Side-chain swaps in a minibinder against an LpdD-like protein

The target is an LpdD-like chaperone-like domain-containing protein from Bacillota.

Target sequence: MLSATITVGSLPYAVTAAITLCGKDAAVVIGGGEVPHVGAAALALPRPSLKNHGGISATASVLCVTGHKEDLLARAAALRLASRLNTSVLVSVGLHLDHATPDDIVRLQANFERLLDKTETWLLEN

Starting binder sequence: QEFTDREQVQAAFAYWAVFNDASNAESAERLLDAMADRGLEVPPDFRQRIIDAIRTGGRPNLDDDQ

Co-folded model of the target and the binder:
């Protein structure tokens, strides 16, 4: 199975994706901030778009660790990647920053978006 | 009401941040405003859904109309 690791930013705002290809399908583990972990996971499956004929959308199943709220992040990332790639994608997300200020949050968010862009590009190329 | 993939990720991130750092609707609004001042701005519809979720202890619906 082909794999890669992509990191954007530096501590404590670094975010990392560990990517594994399982045939056409992908598994992506995203960790970031001070302590990477598994906060939530989503499995997205591509399907024909109901709004845009000829387009690809996706549907997702989501799991969330009690007390964590990365479930909507994992879901949004998985839906994006599955629809863009027209394949099944599993995404796990765990982000942690103690006592985060608004500046800290925005830095982490920018890194997370760049990480998704780079992950998508890598998956499209391989 | 169509939202881009980027707007959905931004809203999901804002919810995650607000859940961790805000305990009520007033503090959630302040944190969302502070993030918007720094460039993390969610569409007004998602913003309101996030605030309502904090008020009720639920989860915001961040989907387009499926």
């Amino acid at each position: 199975m082909l794999s890669a690791t992509i990191t954007v930013g530096s501590l404590p705002y670094a975010v990392t994706a560990a990517i594994t290809l399982c045939g056409k399908d992908a598994a992506v583990v995203i960790g970031g901030g001070e302590v990477p972990h598994v906060g939530a996971a989503a499995l997205a499956l591509p399907r024909p778009s109901l709004k845009n004929h000829g387009g690809i959308s996706a549907t997702a199943s989501v799991l969330c660790v009690t007390g964590h709220k990365e479930d909507l992040l994992a879901r949004a990332a998985a839906l994006r990647l599955a629809s863009r790639l027209n394949t099944s994608v599993l995404v796990s997300v765990g982000l942690h920053l103690d006592h985060a200020t608004p500046d800290d949050i925005v830095r982490l968010q920018a890194n997370f978006e760049r990480l998704l862009d780079k992950t998508e590009t890598w998956l499209l190329e391989n | 009401q169509e939202f881009t993939d980027r707007e959905q990720v931004q809203a999901a991130f804002a919810y995650w941040a607000v859940f961790n750092d805000a305990s009520n609707a007033e503090s959630a609004e302040r944190l969302l405003d502070a993030m918007a001042d720094r460039g993390l701005e969610v569409p007004p519809d998602f913003r309101q859904r996030i605030i309502d979720a904090i008020r009720t202890g639920g989860r915001p619906n961040l989907d387009d109309d499926q």

All structures and binding outcomes here are computed predictions, and none has been measured.

Round 1. In the binder's second helix, M35 rests against target I105 and V106. Would M35->L be a predicted gain or a loss for binding?

Result: Neither one. Leucine keeps target I105 and trades V106 for P102, so one hydrophobic contact probably stands in for another. The starting design remains the template, the best design so far, on which each new swap is made.

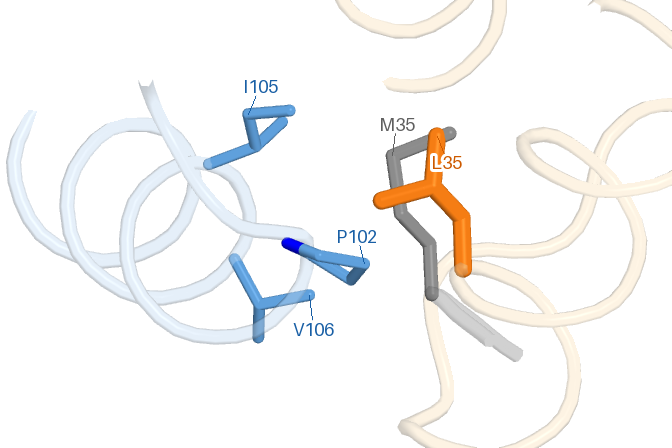
M35->L, with the old side chain in gray, the new one in orange and target P102, I105 and V106 in blue. Throughout, dashed lines are the polar contacts of just the one model drawn; only those that persist from model to model count as bonds in the text.

Round 2. In the binder's first helix, D5 touches target R80, and A12 sits against target L72 and L73. Is D5->A/A12->L predicted to help, hurt or be neutral?

Result: It hurts badly, and the template stays. The variant cannot be placed reliably on the target, so its contacts are unknown. Leucine may be too large for the space alanine occupies, but neither swap is tested alone.

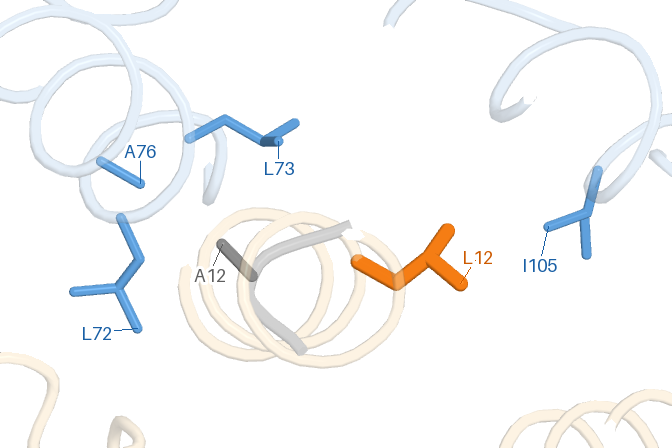
A12->L, with the variant laid onto the template's pose, beside target L72, L73, A76 and I105.

Round 3. Binder D21, in the first helix, only grazes target A100 and I105. Is modelled complex formation favoured or disfavoured by D21->L?

Result: Neither; it is about the same, and the swap is not kept. Leucine settles against both target residues, and binder W16 also reaches target I105. Extra hydrophobic contact here seems insufficient by itself.

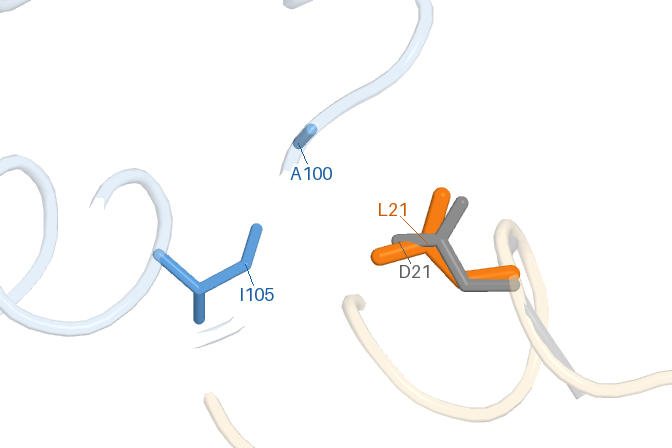
D21->L beside target A100 and I105.

Round 4. Binder V9, in the first helix, nestles among target A76, F112 and L116, while binder P60, in a loop, touches target L72. Is V9->I/P60->L expected to bind at least as well as the template?

Result: Yes, it matches the template without replacing it. Binder I9 keeps target F112 and L116 but loses A76, binder L60 still meets target L72, and binder R59 stops packing against target D71. Both swaps preserve nonpolar character, which may be why they are tolerated.

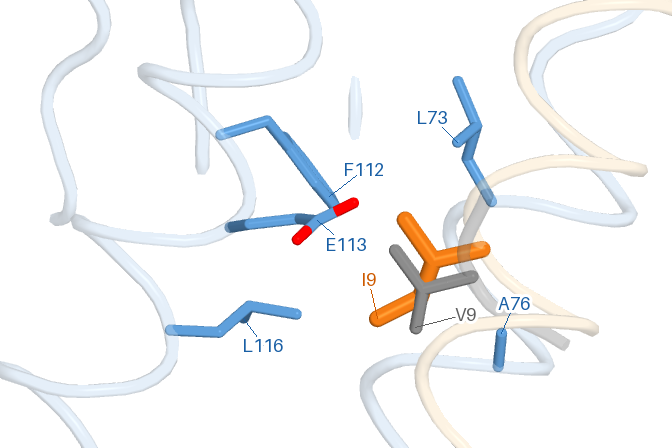
V9->I among target L73, A76, F112, E113 and L116.

Round 5. Binder R38, in the second helix, lies against target P102, D103 and V106 and forms a salt bridge with D103. Is predicted binding impaired by R38->H?

Result: No, it is preserved, and the template is unchanged. Histidine still touches target D103 and V106 but gives up P102 and the salt bridge, suggesting that this charge pair is dispensable.

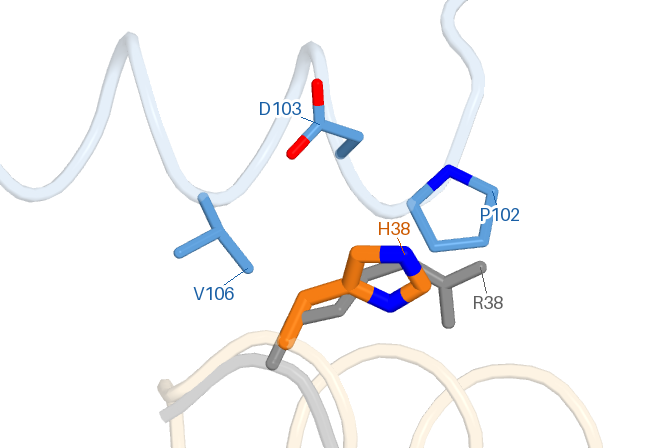
R38->H near target P102, D103 and V106.

Round 6. The template still has D21, in faint contact with target A100 and I105. Is the D21->Y variant predicted to bind more strongly?

Result: Yes, it is predicted to bind more strongly and becomes the template. Tyrosine lies against target A100 and I105 and hydrogen bonds to the backbone of target L97, in a loop. Leucine reaches the same two side chains without benefit, so the gain plausibly comes from a rigid ring that carries a hydroxyl out to that backbone.

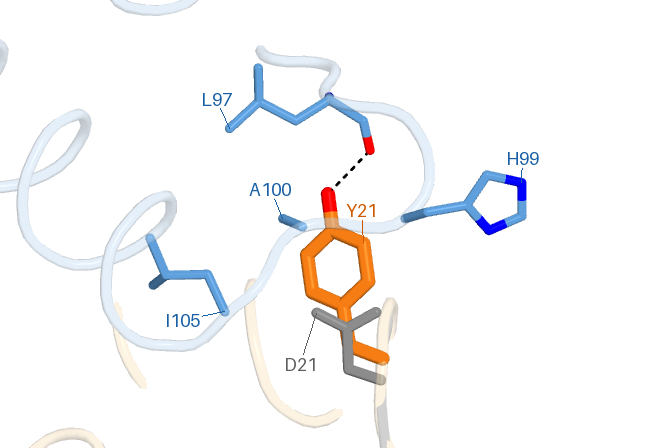
D21->Y with target L97, H99, A100 and I105.

Round 7. Binder F19, in the first helix, leans on target K69. Would F19->S be a gain or a loss for computed binding?

Result: A gain, and S19 joins Y21 in the template. Serine still touches target K69, and binder Q10 now contacts and hydrogen bonds to target E113. A small polar group may suit the lysine's surroundings better than a bulky ring, or let the helix settle differently, though the local contacts alone do not explain the gain.

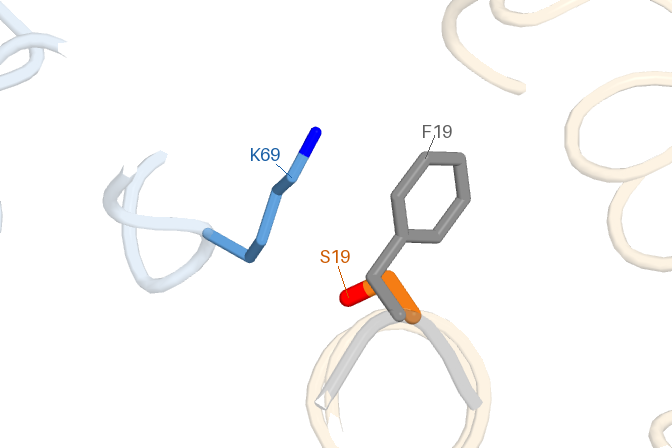
F19->S next to target K69.

Round 8. Binder E2, in the opening loop, brushes target K51 and N52, and binder M35 contacts target I105 and V106. How does E2->R/M35->L rate in the prediction: helpful, harmful or neutral?

Result: Neutral, so the pair is set aside. Binder R2 finds no lasting partner, and L35 again meets target P102 and I105. Binder D65 gains a salt bridge with target K51, while binder L40 loses target V106. These shifts may be minor or may cancel.

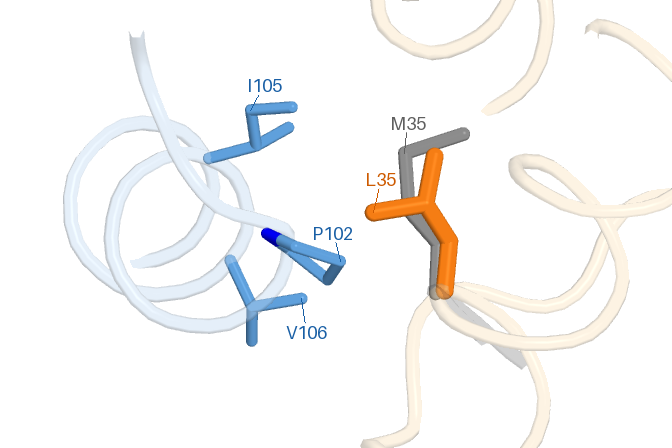
M35->L beside target P102, I105 and V106.

Round 9. Binder Q10, in the first helix, touches and hydrogen bonds to target E113, while binder E2 skims target K51 and N52. Is complex formation predicted to be favoured or disfavoured by E2->R/Q10->R?

Result: Favoured, and both swaps enter the template. Binder R10 forms a salt bridge with target E113, and binder R2 touches target K51. Binder R6 gains a salt bridge with target D117, though it also nears the like charge of target R80. Binder F13 and W16 lose target I105 and L73, respectively. Charge pairing with the target's acidic helix is a likely reason for the gain. Round 8 hints that R2 adds little, but R10 is not tested alone.

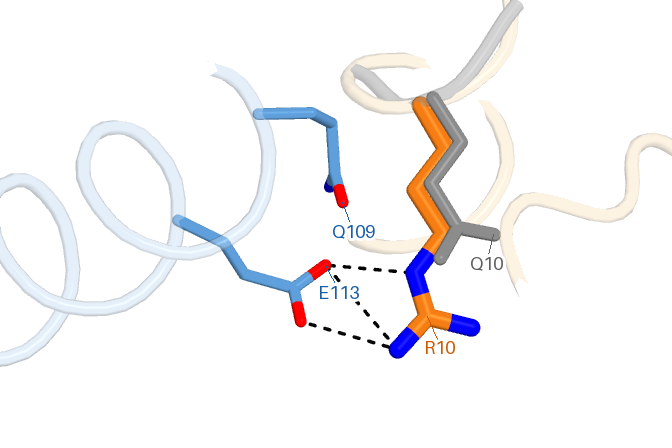
Q10->R with target Q109 and E113.

Round 10. In the binder's first helix, F13 sits among target L73, L95, L108, Q109 and F112, and N20 hardly reaches target K69. Does F13->Q/N20->Q at least equal the template in predicted binding?

Result: No, it falls short and is dropped. Binder Q13 touches and hydrogen bonds to target Q109 but loses the ring's hydrophobic partners, and binder Q20 has no stable contact. The new polar bonds probably cannot repay the lost packing, although this pair alone cannot separate the swaps.

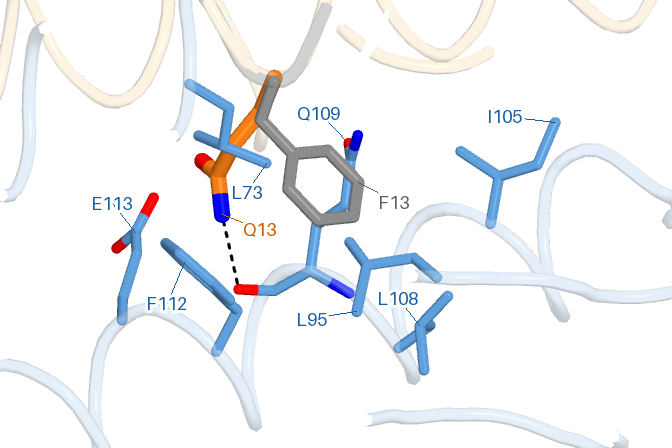
F13->Q among target L73, L95, L108, Q109 and F112.

Round 11. Binder N20 has only its glancing contact with target K69. Is modelled binding impaired by N20->Q alone?

Result: No, it is preserved, and the template stays. Glutamine is just as marginal a neighbour for target K69. This points to F13->Q as the source of the loss in round 10.

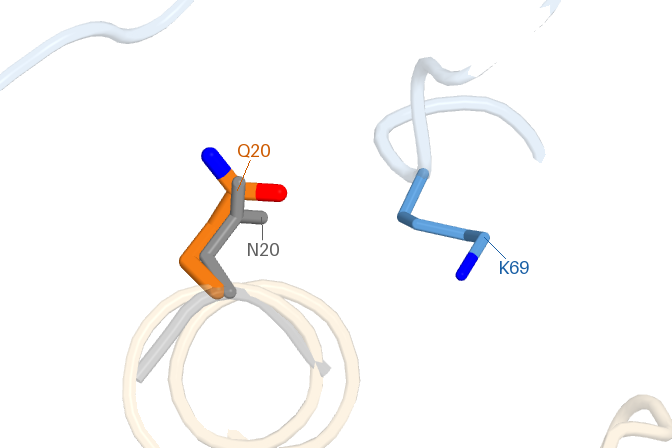
N20->Q near target K69.

Round 12. Binder F13 occupies the largely hydrophobic pocket of target L73, L95, L108, Q109 and F112. Is the F13->I variant predicted to bind more strongly?

Result: No, its predicted binding is weaker, so F13 stays. Isoleucine retains target L73, Q109 and F112 but misses L95 and L108, and binder R6 loses its salt bridge with target D117. Being hydrophobic is apparently not enough, since a shorter, branched side chain lacks the ring's reach.

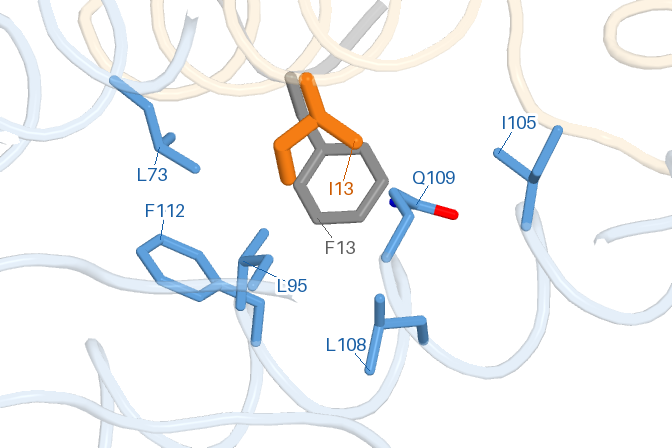
F13->I among target L73, L95, I105, L108, Q109 and F112.

Round 13. Binder L40, in the loop after the second helix, rests on target V106 and Q109. Would L40->G be an expected gain or a loss for binding?

Result: Neither one, and the template is retained. Glycine scarcely meets either residue. Binder R6 parts from target E113 and binder A17 from target I105, while binder D5 gains a salt bridge with target R84. The leucine's packing may be peripheral, or the new charge pair may compensate.

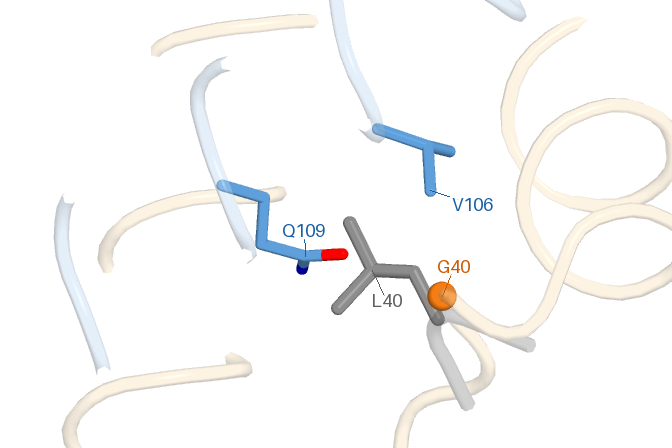
L40->G beside target V106 and Q109.

Round 14. Binder D5 lies against target R80. Does the prediction rate D5->I as helpful, harmful or neutral?

Result: Neutral, and the swap is not carried forward. Isoleucine also contacts target R80, and binder D64 picks up a salt bridge with target K51. Negative charge seems unnecessary at binder position 5, which makes A12->L the likelier cause of the loss in round 2, without proving it.

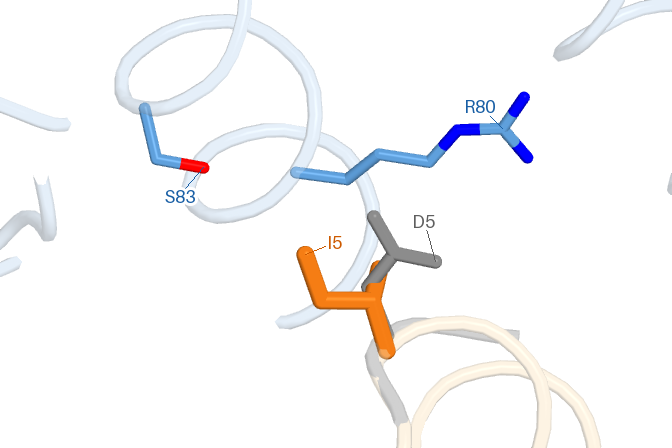
D5->I with target R80 and S83.

Round 15. Binder L40 touches target V106 and Q109. Binder R59, in a loop, contacts target D71 and L72, forming a salt bridge with D71 while sitting near the positive K69. Is computed complex formation favoured or disfavoured by L40->F/R59->M?

Result: Neither; it is essentially unaffected, and the template stands. Phenylalanine keeps the leucine's partners, and methionine keeps only target L72. Removing the arginine removes both an attraction and a repulsion, which may roughly balance.

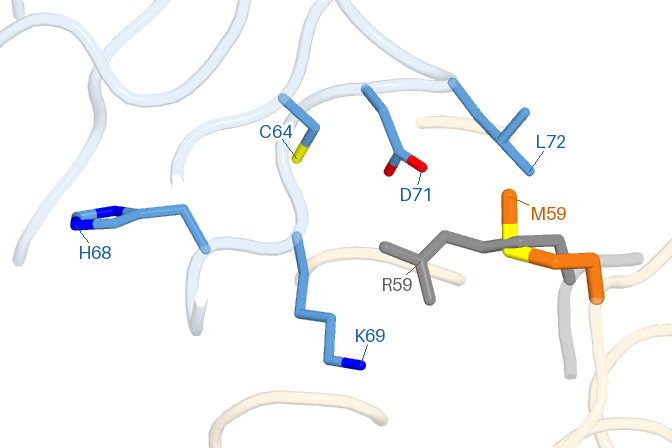
R59->M near target C64, H68, K69, D71 and L72.

Round 16. Binder D5 touches target R80, while D64, in the binder's tail, has no consistent target contact. With the template's predicted binding as the bar, does D5->W/D64->W clear it?

Result: No, it falls short, and neither swap is kept. Binder W5 still meets target R80, binder W64 reaches target A76 and L79, and the backbone of binder Q66 hydrogen bonds to target S49. These added contacts do not explain the loss. The bulky rings may be awkward to accommodate, but neither can be singled out.

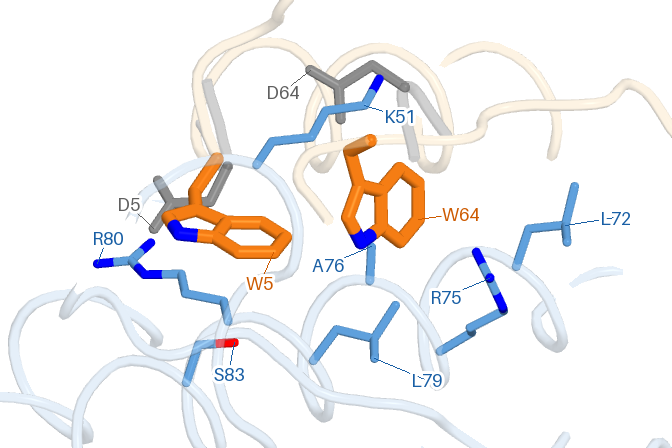
D5->W/D64->W with target K51, L72, R75, A76, L79, R80 and S83.

Round 17. Binder F13 contacts target L73, L95, L108, Q109 and F112, and binder A17, a helical turn along, touches target I105. Is predicted binding impaired by F13->Y/A17->L?

Result: Yes, severely, and the template stays. Tyrosine hydrogen bonds to the backbone of target I105 and Q109 and keeps most of the pocket, but loses F112. Leucine still touches target I105. Elsewhere, binder R6, Y21 and L31 lose their packing against target E113, I105 and P102, respectively. Added bulk may wedge the surfaces apart, with either or both swaps responsible.

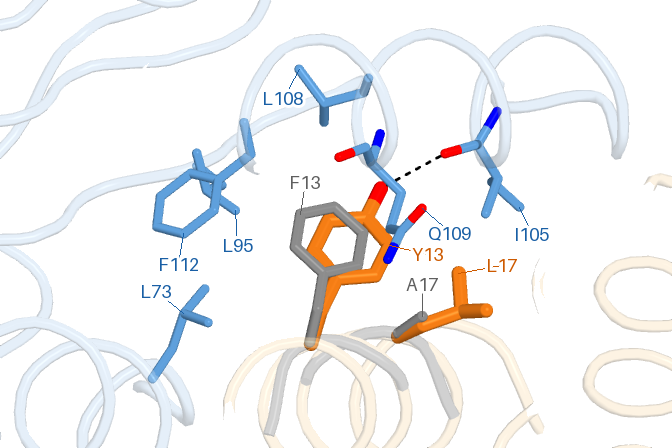
F13->Y/A17->L among target L73, L95, I105, L108, Q109 and F112.

Round 18. Binder L62, in the tail loop, makes only slight contact with target L72. Is the L62->Y variant expected to bind more strongly?

Result: No, it is expected to bind more weakly and is not kept. Tyrosine presses against target L72 and R75, and some packing is gained elsewhere, but the salt bridges from binder D63 to target R75 and from binder R6 to target D117 disappear. The ring may displace charge pairs worth more than the contact it adds.

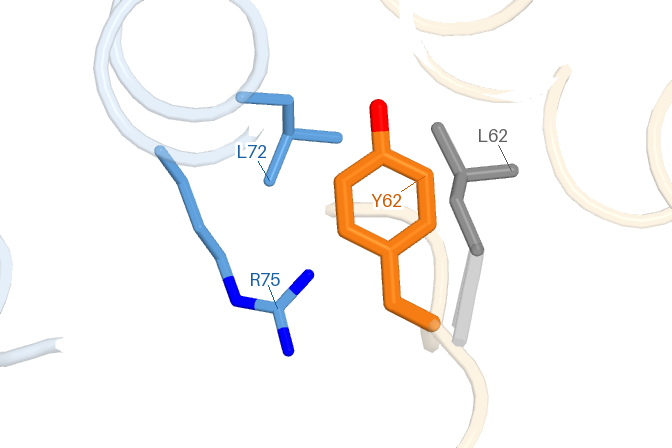
L62->Y beside target L72 and R75.

The best design overall is the template from round 9, which carries E2->R/Q10->R/F19->S/D21->Y. Its predicted binding is far better than that of the starting design, and its interface is modelled with confidence.

Final binder sequence: QRFTDREQVRAAFAYWAVSNYASNAESAERLLDAMADRGLEVPPDFRQRIIDAIRTGGRPNLDDDQ

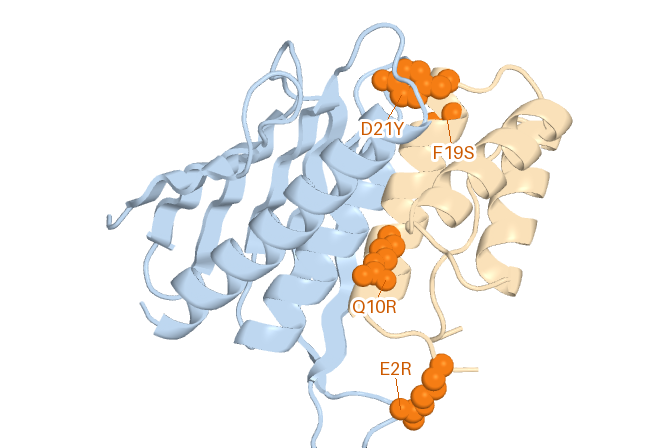
The whole final complex, with the target in pale blue, the binder in pale orange and the side chains that differ from the start as orange spheres.

What does this target want from a binder? The predictions favour a first helix that fits closely against the target's hydrophobic surface. Binder F13 is central, reaching target L73, L95, L108 and F112, with binder V9 and W16 packing on either side and small alanines at 12 and 17. On the binder's second helix, L31, A34 and M35 cover the target patch of P102, I105 and V106, and leucine serves about as well at 35.

Around that core, the predictions favour tyrosine at binder position 21, where it can bond to the backbone of target L97, and serine over phenylalanine at 19. The best design also sets binder R6 and R10 against the acidic patch of target E113 and D117, with R10 arriving together with R2. Binder positions 5, 20, 38, 40 and 59 each tolerate at least one swap without improving.

The predictions argue against replacing binder F13, and against the variants that enlarge binder A12 or A17, although those enlargements are seen only alongside other swaps. Variants with large aromatics at binder tail positions 62 or 64 also fare worse despite their new contacts. Added contact appears worthwhile only when it leaves the fit of the neighbouring residues largely intact.